Biochemist: The target is a DUF7669 domain-containing protein from Paenibacillus, possibly just one domain of it.

Its sequence is: MKSTCRDELLHATRSIVKAKGENRFTPKEAVEYMQRNNTNYAESTIRTHIVSKCCANVNRHHVKVFNDYERIGDGYYKVINL

The starting 76-residue minibinder is: MSDEERELINLLKLILKSLKTTDKIDEHYENFEIVFDSLMKSIPGGDVAFVKYLKRKAKRLYKKRKRELKRERKNQ

Predicted structure:
């Protein structure tokens, strides 16, 4: 069964925030984590998911959006459902 | 310019570079459209002309790359 970029990113961001002990991450951290784990997804695809497609509190007017992350400022995001 | 606008503009520039060489042209162009729509809805009226210029450039690069990939498939 093939995982999606969204699914792989959720695993990555949950792992990052748990290891840090605080619920915030940057897109750079997520990209680096997924690249270390041999992702097939391009950096721009990962970043697009975090900043738009999967972010609850940004302006999105495209087809399908998910409420996985919340932008909390200064380039930081939090994971909504740990 | 807000930090969010700067982040989105920088991501548009990153995607624009990838449109020149990617084998996944439709995915990368969809990423561009998604980020562009987010940015256009968040801009308070500042640098709309520059962002629209990036869109025109992205459309040209998308069409060019799509033709290149179609040509490569025929030659294999």
């Amino acid at each position: 069964m093939k995982s999606t970029c969204r699914d792989e990113l959720l695993h990555a961001t949950r792992s990052i925030v748990k290891a840090k002990g605080e619920n915030r991450f940057t897109p750079k951290e997520a990209v680096e984590y997924m690249q270390r784990n041999n992702t097939n997804y391009a950096e721009s695809t990962i970043r697009t998911h975090i900043v738009s497609k999967c972010c609850a509190n940004v302006n999105r007017h495209h087809v399908k959006v998910f409420n996985d992350y919340e932008r909390i400022g200064d380039g930081y995001y939090k994971v909504i459902n740990l | 310019m807000s930090d969010e606008e700067r982040e989105l503009i920088n991501l548009l520039k990153l995607i624009l570079k990838s449109l020149k060489t990617t084998d996944k042209i439709d995915e990368h162009y969809e990423n561009f459209e998604i980020v562009f729509d987010s940015l256009m809805k968040s801009i308070p009226g500042g640098d709309v002309a520059f962002v629209k210029y990036l869109k025109r450039k992205a459309k040209r690069l998308y069409k060019k790359r799509k033709r290149e990939l179609k040509r490569e498939r025929k030659n294999q």

Where do they meet?

Structural biologist: Two binder helices cover the target's helical stretch from E43 to K53, reaching the loop around H62 and the strand residues R71 and Y77. Every structure and outcome here is computed, and none is measured.

Biochemist: In the first trial, is the effect of L39Y on affinity positive, negative or null?

Structural biologist: Positive, by prediction, so it becomes the baseline, the design we build on. Neither residue at this helix 2 position holds a target contact. Binder D37 gains contacts with target H61, and binder I34 moves from target H62 to V63, so the benefit may be indirect.

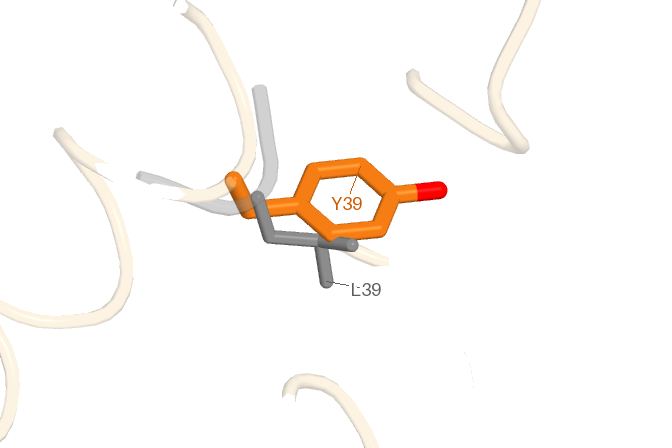
L39Y, with the old side chain gray and the new orange; target residues, blue in close-ups, are too distant to appear. The close-ups each come from a single predicted structure, whose polar contacts are dashed; only those that persist from model to model count as bonds in the text.

Biochemist: How is binding affected by F36Y?

Structural biologist: Hardly at all in the model, and the baseline stays. Neither ring on helix 2 engages the target steadily, so the added hydroxyl probably has little to offer.

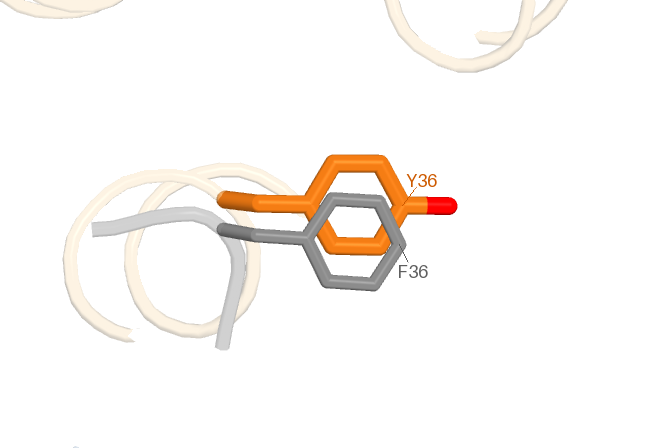
F36Y, with no target residue near enough to draw.

Biochemist: Give a verdict on I34F/K41E/S42N: tighter, looser or the same?

Structural biologist: Tighter, as predicted, and all three helix 2 substitutions join the baseline. F34 trades target T48 and V63 for K53 and H62, and its backbone hydrogen-bonds to target S52. E41 gives up target N59 and R60 but gains a hydrogen bond to H61. N42 keeps serine's bond to the target N59 backbone and adds packing against V58. This trial alone cannot divide the credit.

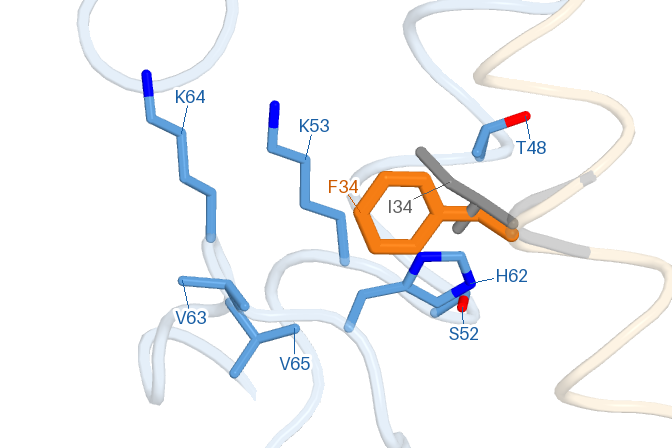
I34F among target T48, S52, K53, H62 and V63.

Biochemist: Does D3L/E7I/N31S outperform the baseline?

Structural biologist: No, predicted binding is far weaker, with no reliable pose. On helix 1, isoleucine cannot reproduce E7's salt bridge to target R71 or hydrogen bond to Y77. On helix 2, serine may fall short of N31's target partners, T45 and T48. Such losses could outweigh removing D3's repulsion from target D74.

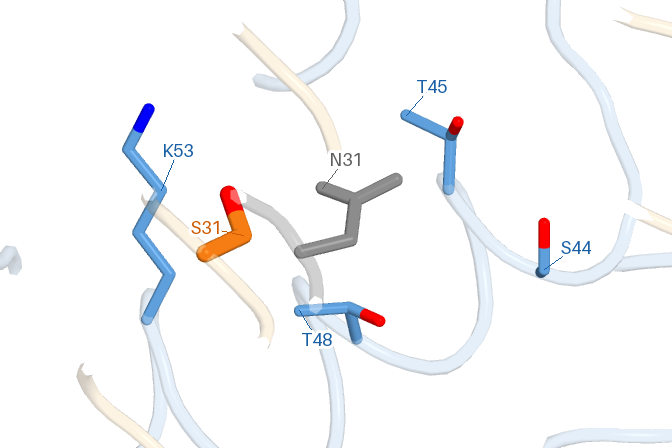
N31S on the baseline pose, near target T45 and T48.

Biochemist: True or false: F34I weakens binding.

Structural biologist: False; predicted binding barely shifts, and F34 stays. Isoleucine rests against target T48, K53 and V63, while binder S38 loses its hydrogen bond to target S52. This reversal suggests that the earlier gain owes more to K41E, S42N or both.

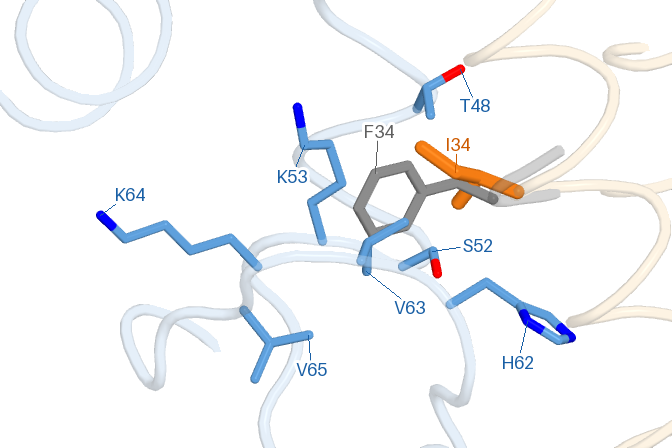
F34I among target T48, K53, H62 and V63.

Biochemist: Is the effect of E4R/L11R/D37V positive, negative or null?

Structural biologist: Strongly negative in the prediction, which cannot place the binder confidently. On helix 1, E4 lies against target R71 and L11 against target S44 and R47, so both new arginines may meet repulsion. Valine also cannot make D37's hydrogen bond to target H62.

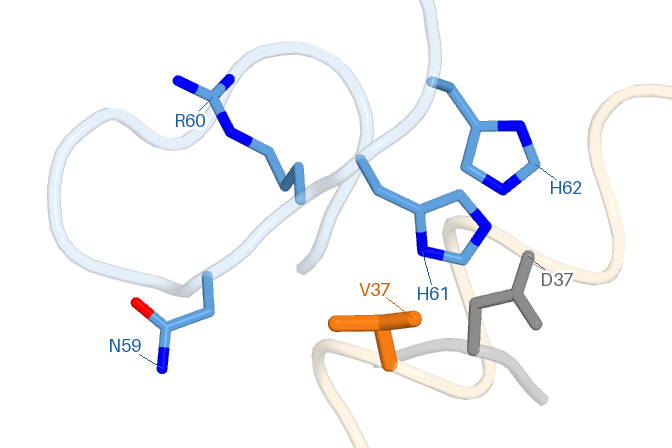
D37V on the baseline pose, near target H61 and H62.

Biochemist: How does V35A affect binding?

Structural biologist: Very little, as computed, so it is not kept. Alanine loses valine's contact with target T48, and binder L8 leaves target V51. Binder L11 now reaches T48, perhaps compensating.

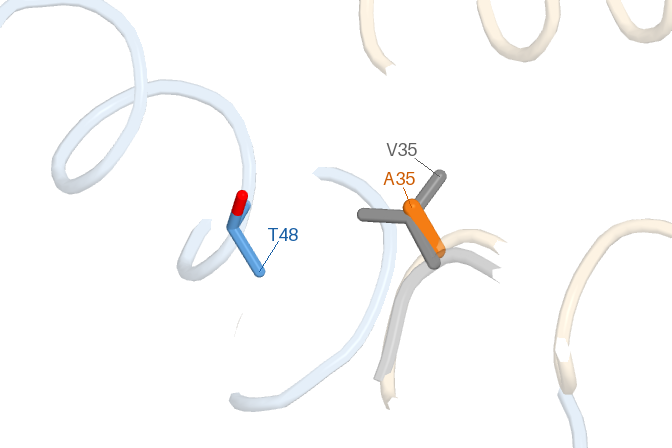
V35A beside target T48.

Biochemist: Tighter, looser or the same with S18Y/E27H/S38H?

Structural biologist: Much looser, by prediction. Y18 on helix 1 gains contacts with target A42, E43 and S44, and H27 keeps a hydrogen bond to target T45. But H38 merely rests against target S52 and V58, binder positions 34 and 38 both lose their hydrogen bonds to S52, and binder N42 leaves V58. Crowding by H38 is plausible, though unproven.

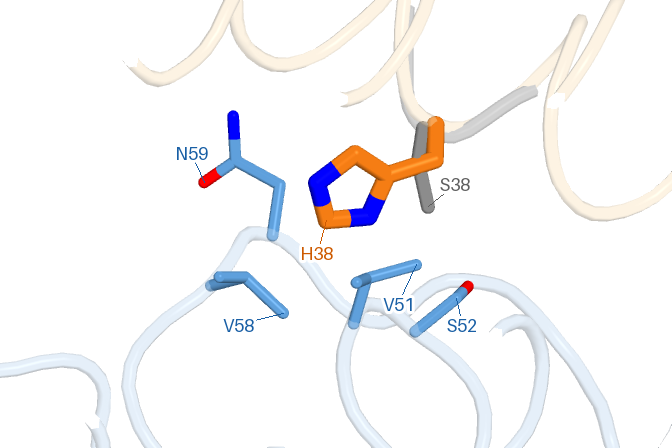
S38H near target V51, S52, V58 and N59.

Biochemist: Is it correct that D37T outperforms the baseline?

Structural biologist: No, they are predicted to be on par, and D37 stays. Threonine loses the hydrogen bond and packing with target H62, while binder E41 picks up target N59. The aspartate's contacts appear dispensable.

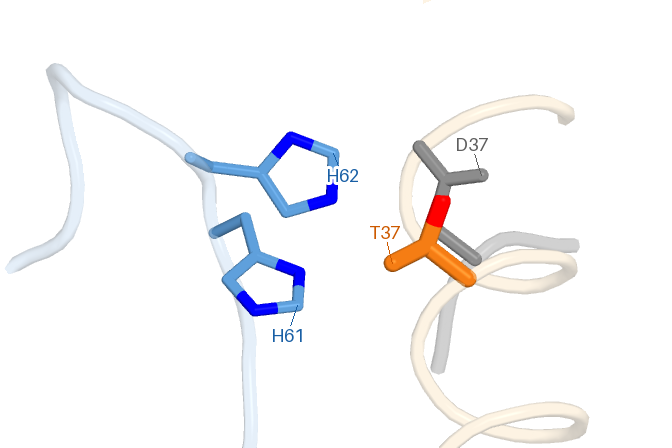
D37T near target H61 and H62.

Biochemist: True or false: L8F makes a weaker binder.

Structural biologist: True, far weaker in the model, with no trustworthy pose. L8 on helix 1 sits against target V51. Phenylalanine is also hydrophobic, so its larger, rigid ring probably fits this spot poorly.

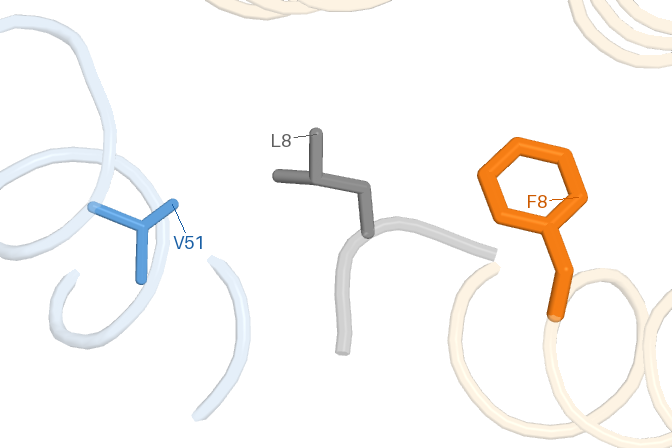
L8F on the baseline pose, beside target V51.

Biochemist: Is H28T/E33N/V35Y positive, negative or null for affinity?

Structural biologist: Strongly negative, as computed, and the pose is uncertain. H28 and E33 only graze the target, whereas V35 meets target T48 directly. Since alanine is tolerated at 35, tyrosine's bulk is a reasonable suspect, although these helix 2 substitutions are not separated.

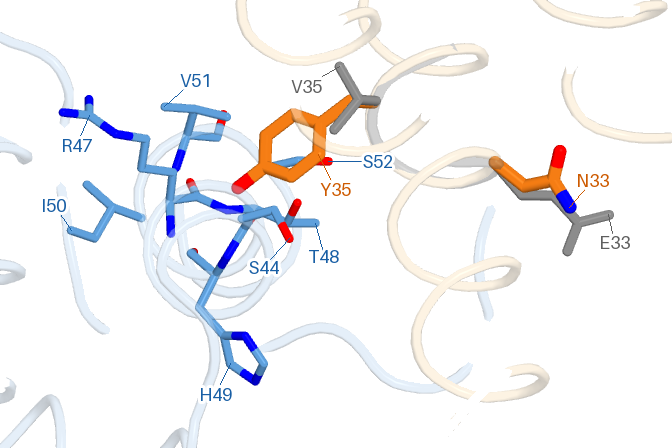
V35Y and E33N on the baseline pose, with target R47, T48, V51 and S52.

Biochemist: How is binding affected by E4H/E7A/L14T?

Structural biologist: Very negatively, by prediction, with no dependable placement. Alanine cannot form E7's polar links to target R71 and Y77, and histidine removes another negative charge near R71. Threonine offers less surface than L14 against target E43 and S44. Any of these may contribute.

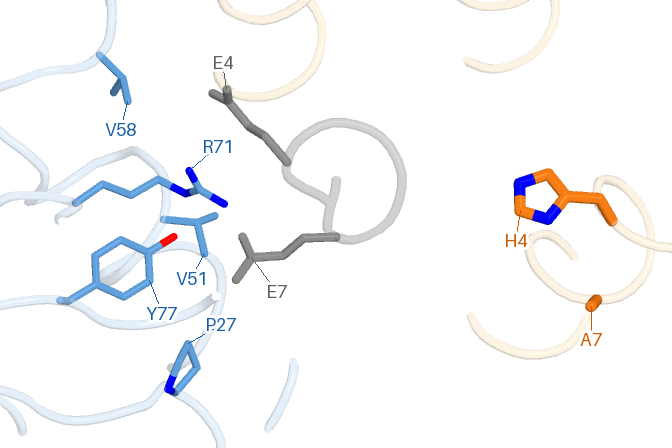
E7A and E4H on the baseline pose, near target V51, R71 and Y77.

Biochemist: What is your verdict on L11R/S18Y/E41L?

Structural biologist: Much looser in the model, and no pose is convincing. Arginine would again approach target R47, tyrosine adds bulk near target S44, and leucine cannot keep E41's hydrogen bond to target H61. Both L11R variants fare badly, but neither isolates it.

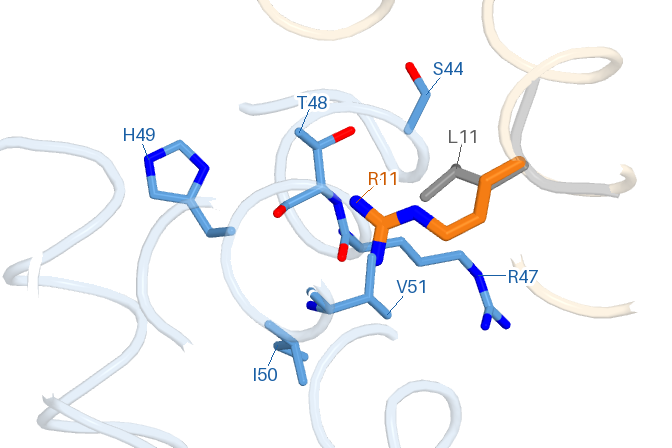
L11R on the baseline pose, near target S44, R47 and T48.

Biochemist: Does L11H/S18T/F34N outperform the baseline?

Structural biologist: No, it is predicted to fall far short. H11 adds hydrogen bonds to target T48 and the S44 backbone, T18 holds no contact, and N34 touches target S52 but leaves K53 and H62. The binder shifts, separating its E4 from target R71 and breaking its E7 bond to target Y77. The new polar contacts apparently cannot replace the original fit.

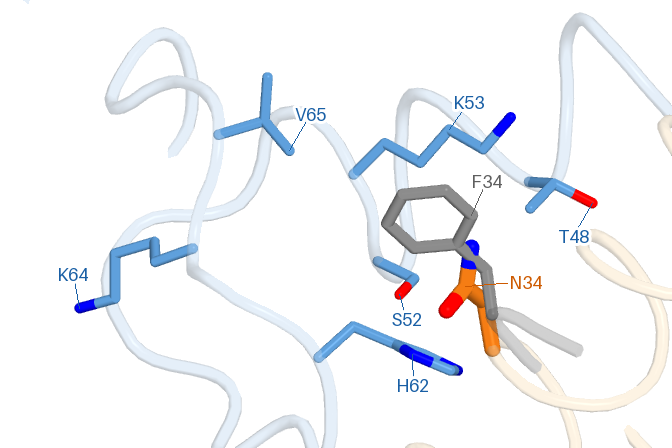
F34N among target T48, S52, K53 and H62.

Biochemist: True or false: N31D weakens binding.

Structural biologist: False; computed binding barely moves, so N31 stays. Aspartate keeps the contacts with target T45 and T48, and both it and binder E30 form salt bridges to target K53. Binder E27 loses its bond to target T45, possibly offsetting the gain.

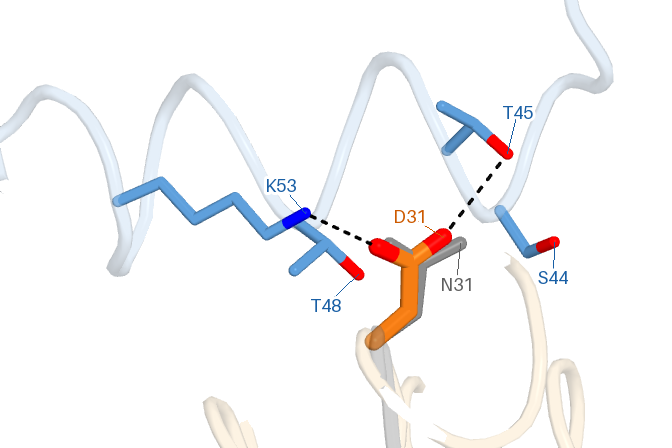
N31D near target T45, T48 and K53.

Biochemist: Is the effect of D37L positive, negative or null?

Structural biologist: Essentially null, by prediction, leaving the baseline unchanged. Leucine loses target H62, and binder E41 exchanges its hydrogen bond to target H61 for contact with R60. As with threonine, position 37 seems permissive.

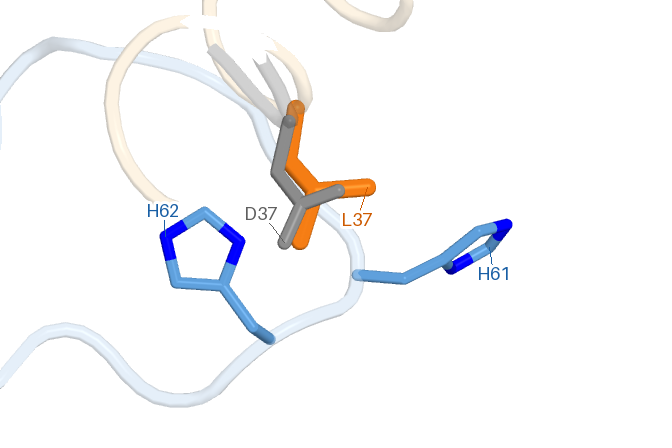
D37L near target H61 and H62.

Biochemist: How does I15P affect binding?

Structural biologist: Negatively, in the model. I15 only brushes target S44 and T48, but proline lacks the backbone hydrogen a helix needs and may distort helix 1. The pose moves: binder D3 gains contacts around target R71, while binder E4, L8 and E27 lose theirs with target R71, V51 and T45, respectively.

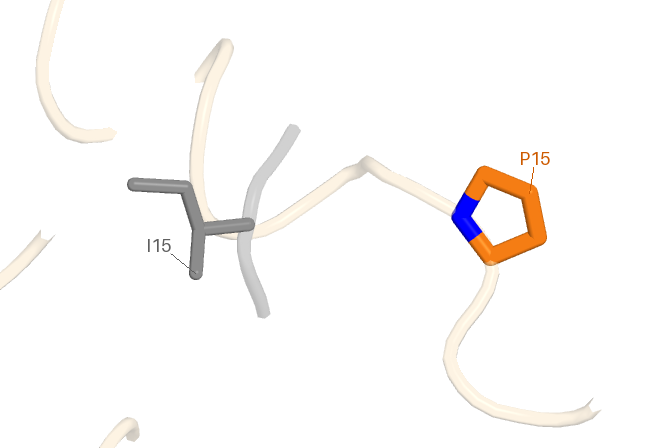
I15P, with the earlier binder laid onto the variant's pose and no target residue near enough to draw.

Biochemist: Tighter, looser or the same for L8S/L14A/E27Y?

Structural biologist: Far looser, as computed, without a credible pose. Shrinking both leucines probably strips packing from target V51, E43 and S44, while tyrosine may not preserve E27's hydrogen bond to target T45. Their separate costs are unknown.

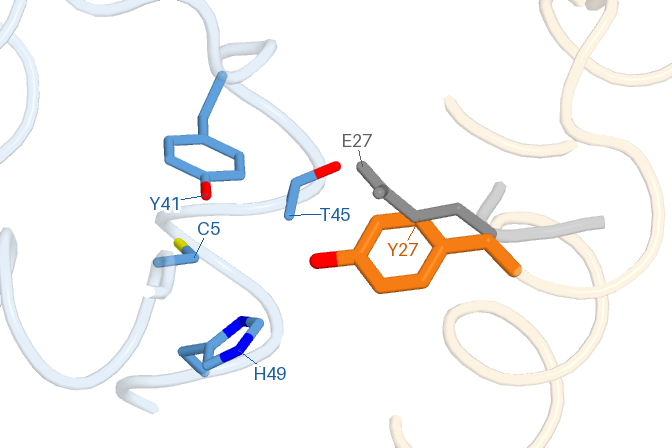
E27Y on the baseline pose, near target Y41, T45 and H49.

Biochemist: Which design is best overall?

Structural biologist: L39Y/I34F/K41E/S42N, which has a confidently modelled interface and is predicted to bind far better than the start.

Its sequence is: MSDEERELINLLKLILKSLKTTDKIDEHYENFEFVFDSYMENIPGGDVAFVKYLKRKAKRLYKKRKRELKRERKNQ

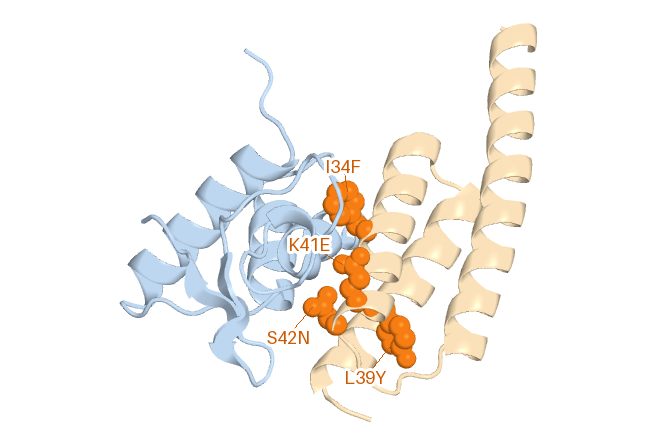
The final complex, with the target pale blue, the binder pale orange and the substituted side chains as orange spheres.

Biochemist: So what does this target want from a binder?

Structural biologist: On helix 1, the predictions favor leucines at 8, 11 and 14 against the target's helical stretch, and glutamates at 4 and 7 near target R71. Of these, only L8 is tested alone. On helix 2, they favor tyrosine at 39, apparently acting indirectly, and the polar pair E41 and N42 against the target loop from V58 to H61. They accept asparagine or aspartate at 31, phenylalanine or isoleucine at 34, valine or alanine at 35, and varied side chains at 37.

They disfavor phenylalanine at 8 and proline at 15. Less certainly, because the evidence comes from combined substitutions, they disfavor arginine or histidine at 11 and bulky rings at 18, 27, 35 and 38.